# Reading a minibinder interface on a ChsH2 OB-fold protein

The starting design is an 80-residue minibinder that lays its second strand along a target strand and rests its first helix on the adjoining surface. The target is a ChsH2 C-terminal OB-fold domain-containing protein from unclassified Peptococcaceae. Every structure and effect described here is computed, not measured.

Target: MECGKKTVPLREELWTASGDQAGLIGSGCTLCGEIFFPKKKSAFCPHCQHEGLQDATLGSRGRITTFTMVHQQPAGGFYKGPVPYAYGVVQLPDGVNVETLFTGCRPDEIRTGLEARLAIEKLYEEDDGTEVLTYKFVPTV

Starting design: SSDENIVMVEIKYNGKVVYFEALAEEDDLLEALRKVFRLFRRVYGVDADDIEEVILYFNGKPIPIDVDEFKELLKEDEDA

Backbone model:
């Protein structure tokens, strides 16, 4: 048995647990084709009301369509790292918008229009040393 | 693409000013504003009633947004 650091996702069912090729988990409607993230608990499509909403694995690449530079820790406590940092929206090819932190670049390199790729990274550690992971996106700079 | 425009949105709340950059596809400034509002709410956690001023810059040109309409947009656009 390997004794190592314990890791847990920030929330269950946000991304697939497959090796190096994680994808976000959303919902897709079998009738109208609308895609949602995070996945919905209801089987009814919010767009067309059809009872055919099913789990969908979303792409891992998208384009940055919105962002802001944040100079204070967020009110909701979802980020505890250094300021300033960028927070934004990545639109996936499926049309779905994902609100996200960014990683793998300096915040001042971020621009709308950049391609970005999904990464799973530590967000913070709990008191017992457990690492809490979340999804982030890496801009192509 | 000529169909996409970069917009900047300035929001003033509680004496602070914050800025957002967004892409607006095919003149859909409303959708760009909705994306900005969702980020604003997520990051700053501010009651919409505390918003003092909203200005959208389209190609560098300031377009003041009616704050009362903006606040109603936030309330109507919240996900269940």
């Amino acid at each position: 048995m390997e004794c190592g650091k314990k890791t847990v996702p920030l929330r269950e069912e946000l991304w697939t647990a497959s090796g190096d090729q994680a994808g976000l988990i959303g919902s897709g409607c079998t009738l109208c084709g609308e895609i949602f993230f995070p996945k919905k608990k209801s089987a009814f499509c919010p767009h067309c009301q059809h009872e055919g909403l099913q789990d969908a694995t979303l792409g891992s690449r998208g384009r940055i369509t919105t962002f802001t530079m944040v100079h204070q820790q967020p009110a909701g406590g979802f980020y505890k790292g250094p300021v300033p940092y960028a927070y934004g929206v990545v639109q996936l090819p499926d049309g779905v918008n994902v609100e996200t932190l960014f990683t793998g670049c300096r915040p001042d390199e971020i621009r709308t229009g950049l391609e970005a790729r999904l990464a799973i990274e530590k967000l913070y550690e709990e008191d017992d040393g457990t690492e809490v992971l979340t999804y982030k996106f890496v801009p192509t700079v | 693409s000529s169909d996409e425009n970069i917009v900047m949105v300035e929001i003033k709340y509680n004496g602070k000013v914050v800025y957002f950059e967004a892409l607006a596809e095919e003149d859909d400034l409303l959708e760009a504003l909705r994306k900005v509002f969702r980020l604003f709410r997520r990051v700053y956690g501010v009651d919409a009633d505390d918003i003092e001023e909203v200005i959208l810059y389209f190609n560098g040109k300031p377009i003041p947004i009616d704050v009362d309409e903006f606040k109603e947009l936030l309330k109507e656009d919240e996900d269940a």

Mutations are always in the binder. Elsewhere, residues numbered 63 and above belong to the target and lower numbers to the binder, unless stated otherwise.

Binder Tyr19, Glu21 and Leu23 hydrogen-bond to target Thr68, Phe67 and Thr65, respectively. From the helix, Leu39 covers Thr66, Phe67, Tyr87, Gly88, Val89 and Glu99. Each mutant is compared with the template, the best design so far, which changes only when a mutant beats it.

## p.Glu4Tyr, p.Phe20Asn and p.Glu21Asn

Glu4 forms a salt bridge with target Arg63, Phe20 rests on Thr68, and Glu21 pairs backbones with Phe67 and hydrogen-bonds to Thr112. For predicted binding, the combination is highly detrimental. No reliable pose emerges, perhaps because three contacts are disturbed together.

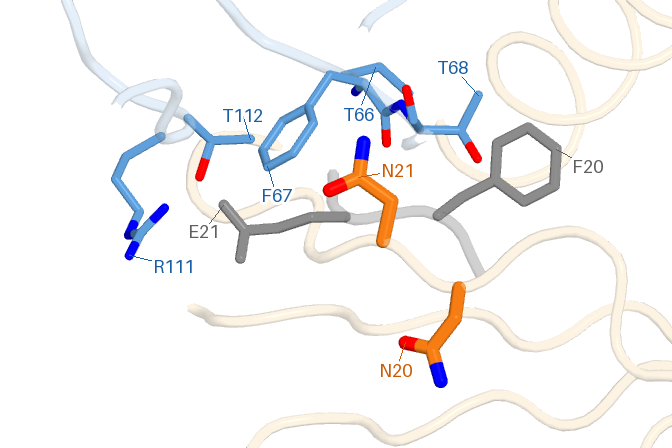
p.Glu21Asn and p.Phe20Asn on the template's pose near Phe67, Thr68 and Thr112, with old side chains gray, new ones orange and target residues blue. In every panel, a dashed line is a polar contact in that particular model; the description keeps to bonds found in a majority of the models.

## p.Phe20Ile, p.Ala22Leu and p.Leu23Phe

Along the strand, Phe20 touches target Thr68, Ala22 touches Thr66, and Leu23 touches Thr65 and Thr112. With these mutations, predicted affinity falls sharply. Phe23 adds Arg63 and Gly113, but Leu39 loses Thr66, Phe67 and Val89. Added bulk on the strand may push the helix away.

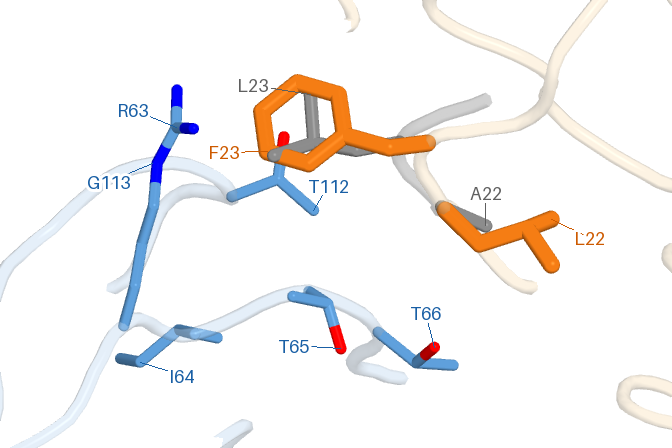
p.Leu23Phe and p.Ala22Leu near Arg63, Thr65 and Thr66.

## p.Glu4Trp, p.Glu25Leu, p.Arg42Leu and p.Gly45Ile

Glu4 pairs with target Arg63, and Arg42 lies on Phe78 and Tyr87; Glu25 and Gly45 graze Gln91 and Ala75. The mutant probably binds much less tightly in the model. Ile45 packs against Ala75 and Arg38 bridges to Glu99, but Trp4 finds no partner and Leu42 trades both rings for Glu99. Those losses plausibly outweigh the gains.

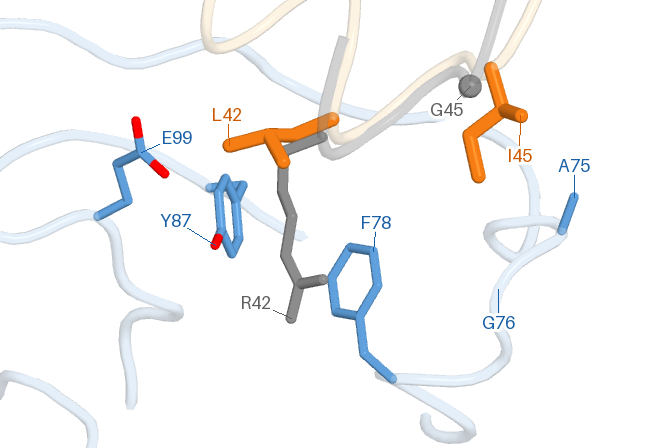
p.Arg42Leu and p.Gly45Ile near Ala75, Phe78, Tyr87 and Glu99.

## p.Phe20Arg, p.Leu23Glu and p.Arg42Val

Phe20 covers target Thr68, Leu23 meets Thr65 and Thr112, and Arg42 reaches Phe78 and Tyr87. Against the template, this mutant likely loses heavily on predicted binding. Its placement is uncertain; charges replacing hydrophobic packing and a shorter residue 42 could both contribute.

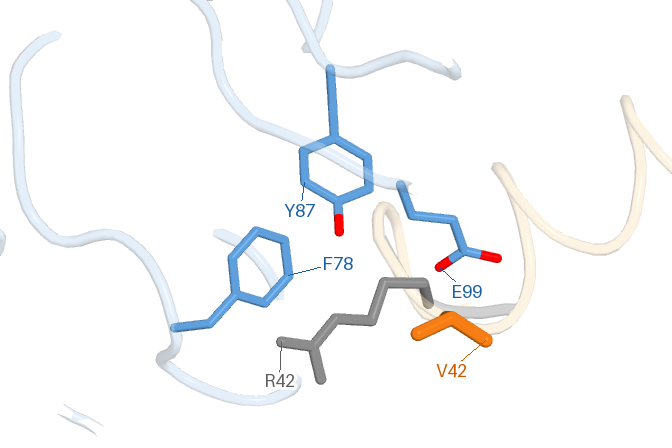
p.Arg42Val on the template's pose near Phe78, Tyr87 and Glu99.

## p.Tyr19Gln, p.Glu31Arg and p.Leu39Asn

Tyr19 hydrogen-bonds to target Thr68, Glu31 brushes Asn97, and Leu39 fills its broad patch. Predicted binding deteriorates versus the template. Gln19 keeps the backbone bond, while Asn39 retains only Tyr87 and Gly88. A polar amide probably suits this largely nonpolar site poorly.

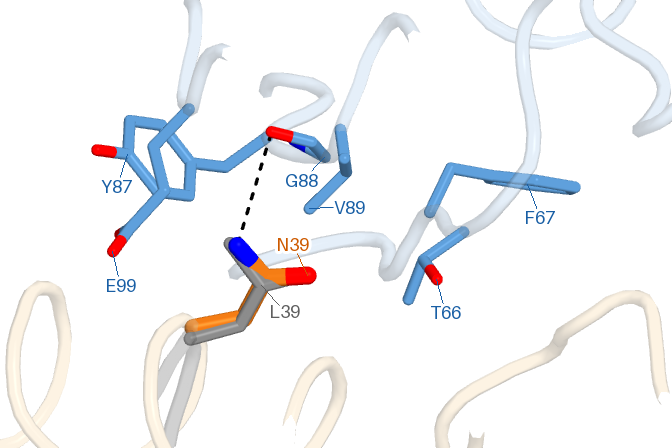
p.Leu39Asn near Thr66, Tyr87, Gly88 and Val89.

## p.Phe20Tyr, p.Glu21Trp, p.Ala22Val and p.Glu31Ser

The three strand residues contact target Thr68, Phe67 and Thr66, with Glu21 also bonding to Thr112; Glu31 skims Asn97. For modelled binding, the set is strongly detrimental. No dependable complex forms, possibly because three enlarged neighbours crowd the strand pairing.

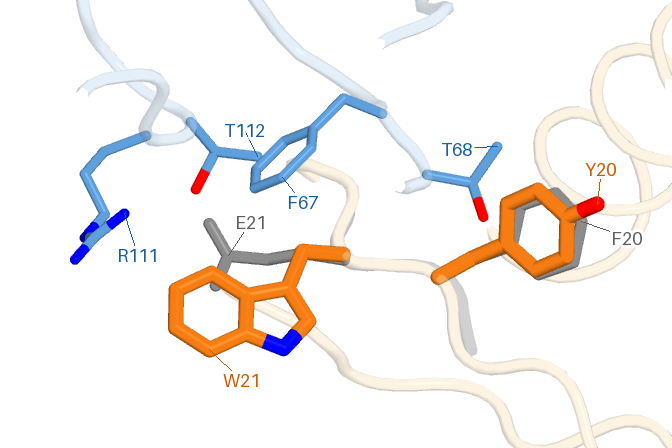
p.Glu21Trp and p.Phe20Tyr on the template's pose near Phe67, Thr68 and Thr112.

## p.Lys16Met, p.Tyr19Met and p.Leu39Met

Lys16 grazes target Gln72, Tyr19 bonds to Thr68, and Leu39 spans the patch around Tyr87. With three methionines, computed affinity drops steeply. Met39 exchanges Phe67 and Glu99 for Thr68, and Arg42 gains a salt bridge to Glu99. These modest changes do not explain so large a loss.

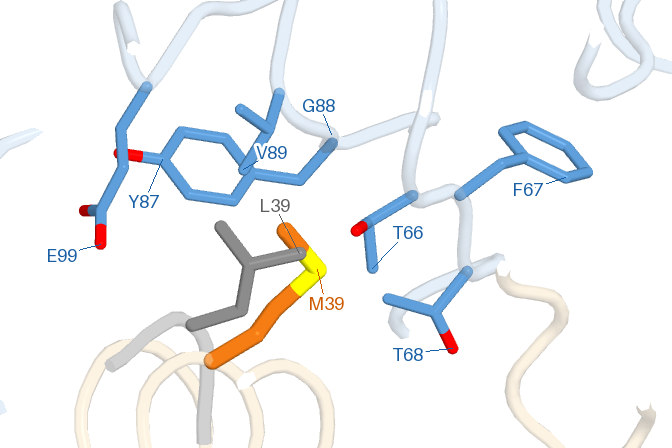
p.Leu39Met near Thr66, Thr68, Tyr87 and Val89.

## p.Glu21Met, p.Glu25Tyr, p.Arg38Asn and p.Leu39Tyr

Glu21 holds target Phe67 and Thr112, and Leu39 occupies its patch; Glu25 and Arg38 just reach Gln91 and Glu99. The mutant is expected to bind far less tightly. The model cannot place it reliably. Methionine lacks glutamate's hydrogen-bonding carboxylate, and tyrosine may overfill the leucine site.

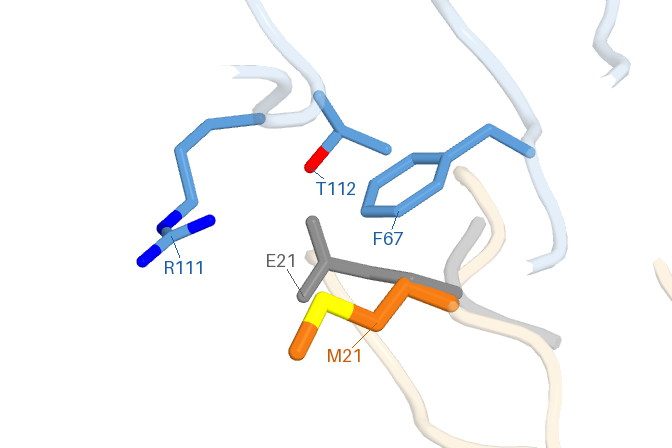
p.Glu21Met on the template's pose near Phe67, Arg111 and Thr112.

## p.Lys16Glu, p.Ala22Gln and p.Val43Tyr

Lys16 skims target Gln72, Ala22 meets Thr66, and Val43 contacts Val70, Ala75 and Tyr87. Against the template, the predicted loss in binding is large. Gln22 hydrogen-bonds to Thr65 and Thr66, and Tyr43 to Tyr85, but the pose shifts. The Ala75 backbone bond and some Leu39 packing disappear, suggesting that the larger residues unseat the helix.

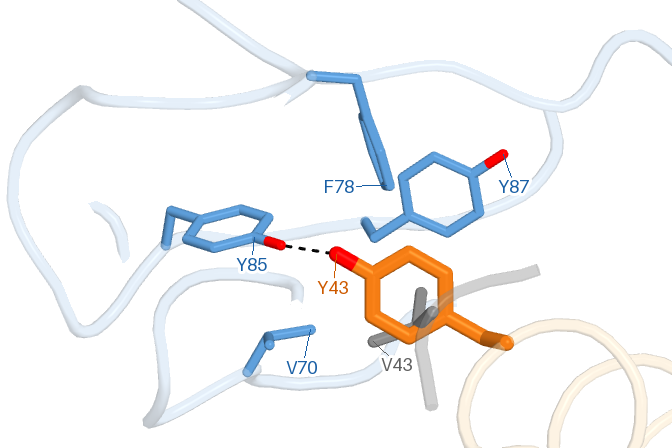
p.Val43Tyr near Val70, Phe78, Tyr85 and Tyr87.

## p.Tyr19Trp, p.Leu23Ile and p.Val43Tyr

Tyr19 and Leu23 bond to target Thr68 and Thr65, and Val43 to Ala75. Modelled binding deteriorates greatly. Both strand bonds survive and Trp19 adds Phe67 and Met69, but Tyr43 again bonds to Tyr85 instead of Ala75. Ala22 and Lys35 also leave Thr66. The repetition suggests, without isolating it, that tyrosine is too large at 43.

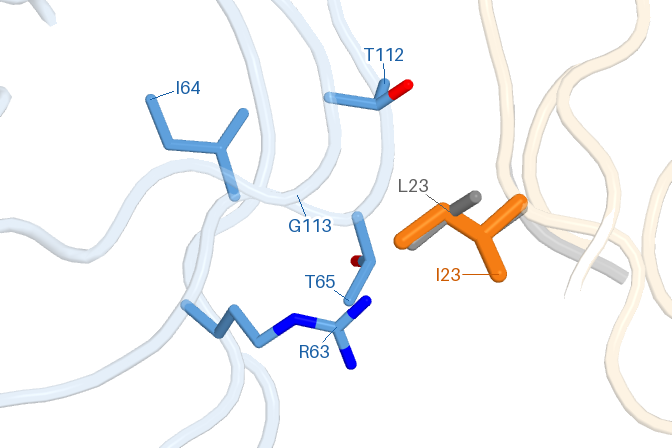
p.Leu23Ile near Thr65 and Thr112.

## p.Glu4Trp, p.Lys16Thr, p.Phe20Thr and p.Ala22Thr

Glu4 pairs with target Arg63, Lys16 brushes Gln72, and Phe20 and Ala22 cover Thr68 and Thr66. For predicted binding, these mutations are very detrimental. No convincing pose remains, perhaps reflecting the removal of both a salt bridge and an aromatic contact.

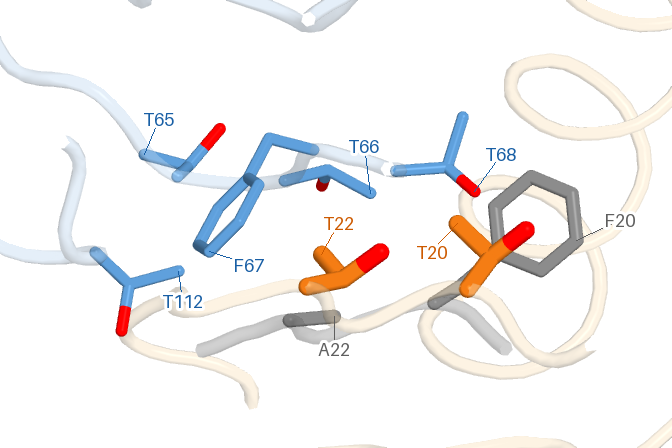
p.Ala22Thr and p.Phe20Thr on the template's pose near Thr66 and Thr68.

## p.Phe20Tyr, p.Leu23Tyr and p.Arg42Asn

Phe20 lies on target Thr68, Leu23 on Thr65 and Thr112, and Arg42 on Phe78 and Tyr87. With this trio, expected affinity falls a long way. The binder has no well-defined position, so the cause is unclear, although asparagine lacks arginine's reach.

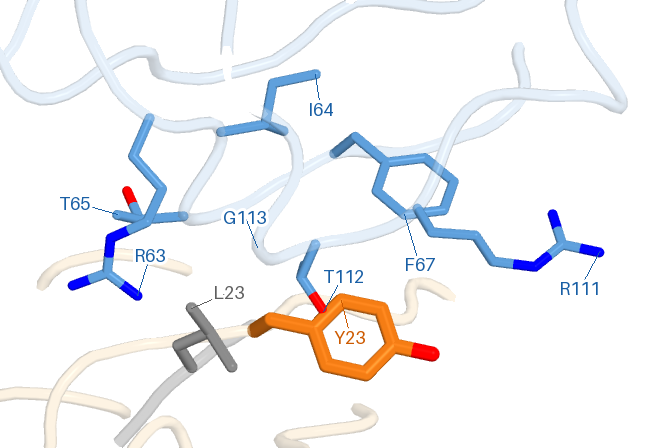
p.Leu23Tyr on the template's pose near Thr65, Phe67 and Thr112.

## p.Leu23Tyr, p.Ala24Val, p.Glu25Asp and p.Ile65Leu

Leu23 pairs with target Thr65, and Glu25 grazes Gln91; Ala24 and binder Ile65 have no stable contacts. The mutant probably binds more tightly in the model, and becomes the template.

The strand slides by two residues. Tyr23 now pairs backbones with Phe67 and packs against it, Val24 covers Thr66, and Asp25 pairs with Thr65. Glu21 takes over the Thr68 bond from Tyr19, while Glu4 leaves Arg63 to hydrogen-bond with Thr112. A two-residue slide preserves which way side chains face, and this register plausibly fits better. Tyr23 also appeared in the preceding mutant, so its value seems to depend on context.

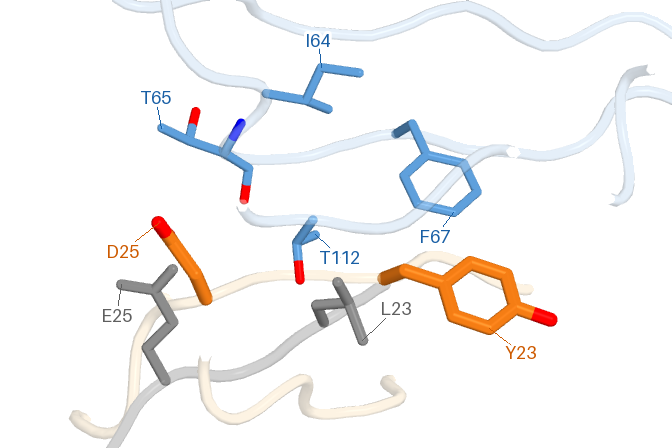
p.Leu23Tyr and p.Glu25Asp near Thr65 and Phe67, with the old binder laid onto the new pose.

## p.Glu21Tyr, p.Val24Tyr, p.Leu39Phe and p.Tyr44Gln

Glu21 bonds to target Thr68, Val24 and Leu39 share Thr66, and Tyr44 touches Pro74. Against the new template, this mutant likely loses badly on computed binding. It has no trustworthy pose; three new rings may overcrowd the interface.

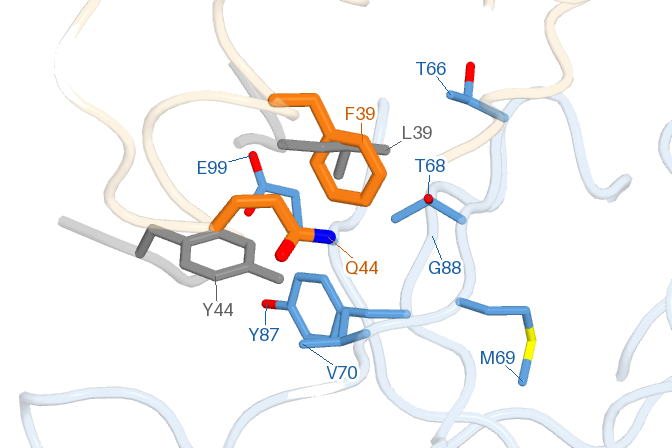
p.Leu39Phe and p.Tyr44Gln near Thr66, Val70 and Tyr87.

## p.Glu4Gln, p.Glu21Thr, p.Val24Thr and p.Lys61Arg

Glu4 bonds to target Thr112, Glu21 bonds to Thr68, and Val24 covers Thr66; Lys61 has no partner. Predicted binding holds about steady, and the template stays. Gln4 keeps one Thr112 bond, Thr21 keeps the backbone bond, and Thr24 adds hydrogen bonds to Thr65 and Thr66. Threonine's valine-like shape probably preserves the fit.

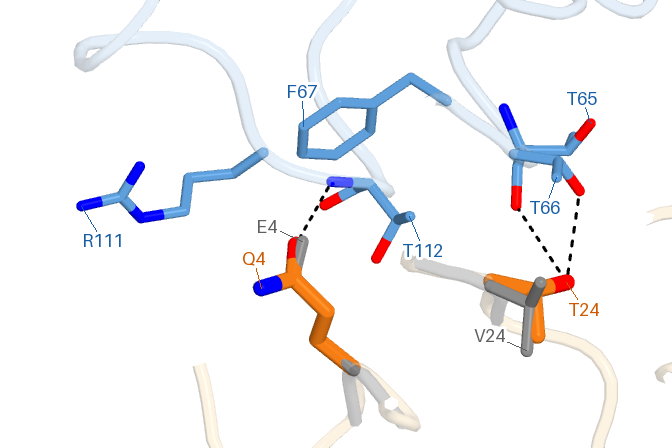
p.Glu4Gln and p.Val24Thr near Thr65, Thr66 and Thr112.

## p.Ser1Ala, p.Ala22Gly, p.Leu39Arg and p.Ala80Leu

Ala22 now touches target Thr68 and Leu39 still covers its patch, while the binder's terminal Ser1 and Ala80 make no lasting contact. For expected binding, the set is severely detrimental. No reliable pose is found. Burying arginine is costly, and glycine may loosen the strand.

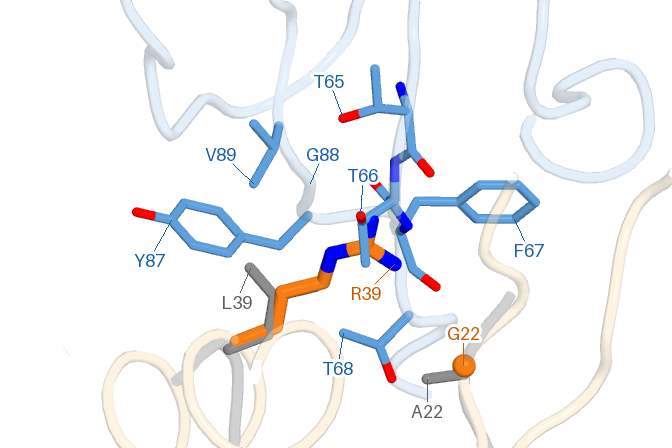
p.Leu39Arg and p.Ala22Gly on the template's pose near Thr66, Thr68 and Tyr87.

## p.Val24Phe, p.Asp25His and p.Arg42His

Val24 covers target Thr66, Asp25 pairs with Thr65, and Arg42 touches Tyr87 and bridges to Glu99. With these mutations, predicted affinity falls sharply. Phe24 keeps Thr66 and His25 keeps the backbone pairing, but His42 loses the salt bridge and Tyr44 leaves Pro74. Those losses may contribute, as may the ring's bulk at 24.

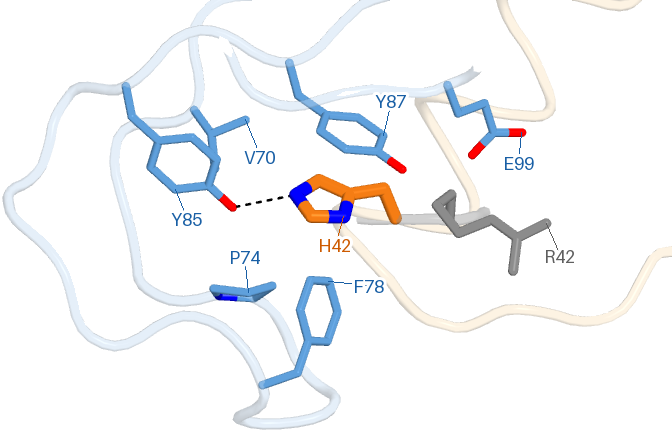
p.Arg42His near Phe78, Tyr87 and Glu99.

## p.Leu29Pro, p.Lys35Met and p.Arg38Pro

Leu29 has no steady partner, and Lys35 and Arg38 only graze target Thr66 and Glu99. The mutant is predicted to bind more tightly, and becomes the template. Met35 and Val36 now pack against Thr66, Leu39 adds Thr68, and Glu4 adds Phe67. Nonpolar cover over Thr66 is a plausible cause, though the prolines may also adjust the helix. Arg42's salt bridge and the Tyr44 contact with Pro74 vanish here too, so neither appears essential.

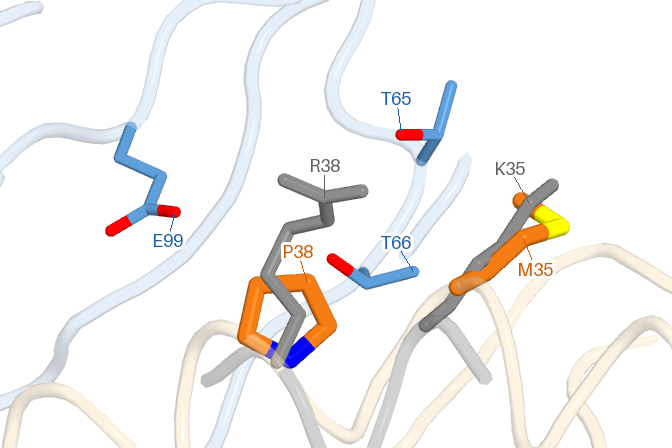
p.Lys35Met and p.Arg38Pro near Thr66 and Glu99.

## p.Asp3Ser, p.Tyr19Pro and p.Val54Ala

None of these residues steadily touches the target in the current pose. Against the template, the mutant likely ties on predicted binding and is not kept. The new residues make no contacts either, which may explain the tolerance. Met35 and Val36 lose Thr66, however, so that packing may be only part of the preceding gain.

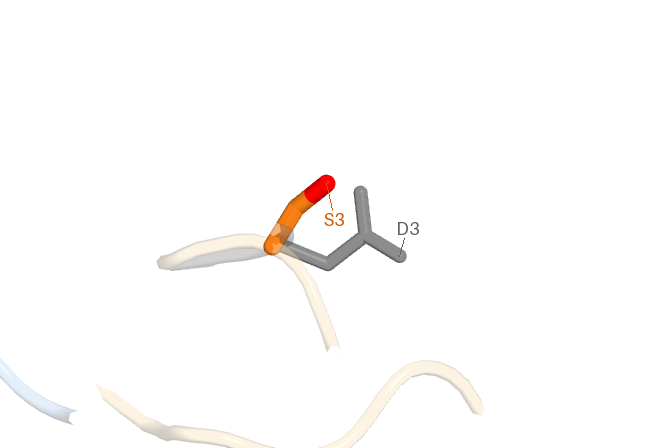
p.Asp3Ser, with no target residue close enough to be drawn.

## The final design

The best design carries p.Leu23Tyr, p.Ala24Val, p.Glu25Asp, p.Leu29Pro, p.Lys35Met, p.Arg38Pro and p.Ile65Leu. It is predicted to bind far better than the start, with a confidently modelled interface in which Asp25 also forms a salt bridge with target Arg63.

Final design: SSDENIVMVEIKYNGKVVYFEAYVDEDDPLEALRMVFPLFRRVYGVDADDIEEVILYFNGKPIPLDVDEFKELLKEDEDA

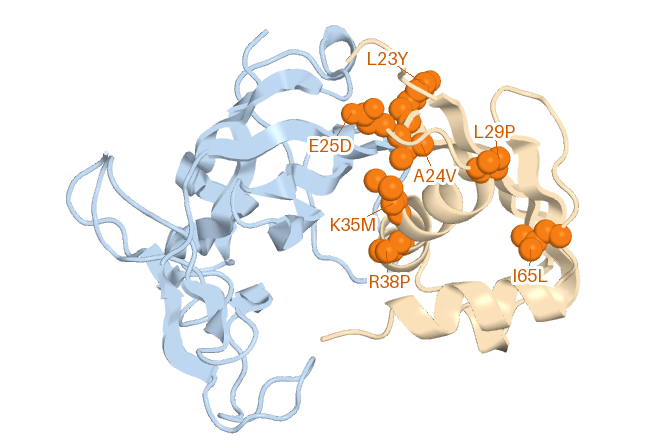
The final complex, with the target pale blue, the binder pale orange and side chains that differ from the start as orange spheres.

## What this target wants

The predictions favor a binder strand bonded along target Thr65 to Thr68 through positions 21, 23 and 25. They favor an aromatic at 23 against Phe67, a compact valine or threonine at 24 over Thr66, and a short acid at 25 near Arg63. Phe20 covers Thr68, and a polar residue at 4 hydrogen-bonds to Thr112.

On the helix, they favor leucine at 39 against the patch around Tyr87, with nonpolar residues at 35 and 36. Arginine at 42 reaches Phe78 and Tyr87, and a small residue at 43 fits beside Val70 while its backbone bonds to Ala75.

Every mutant that replaces Phe20, Leu39, Arg42 or Val43, or puts a ring at 24, fares worse in the predictions. Such changes are best avoided, although each was tested only alongside other mutations.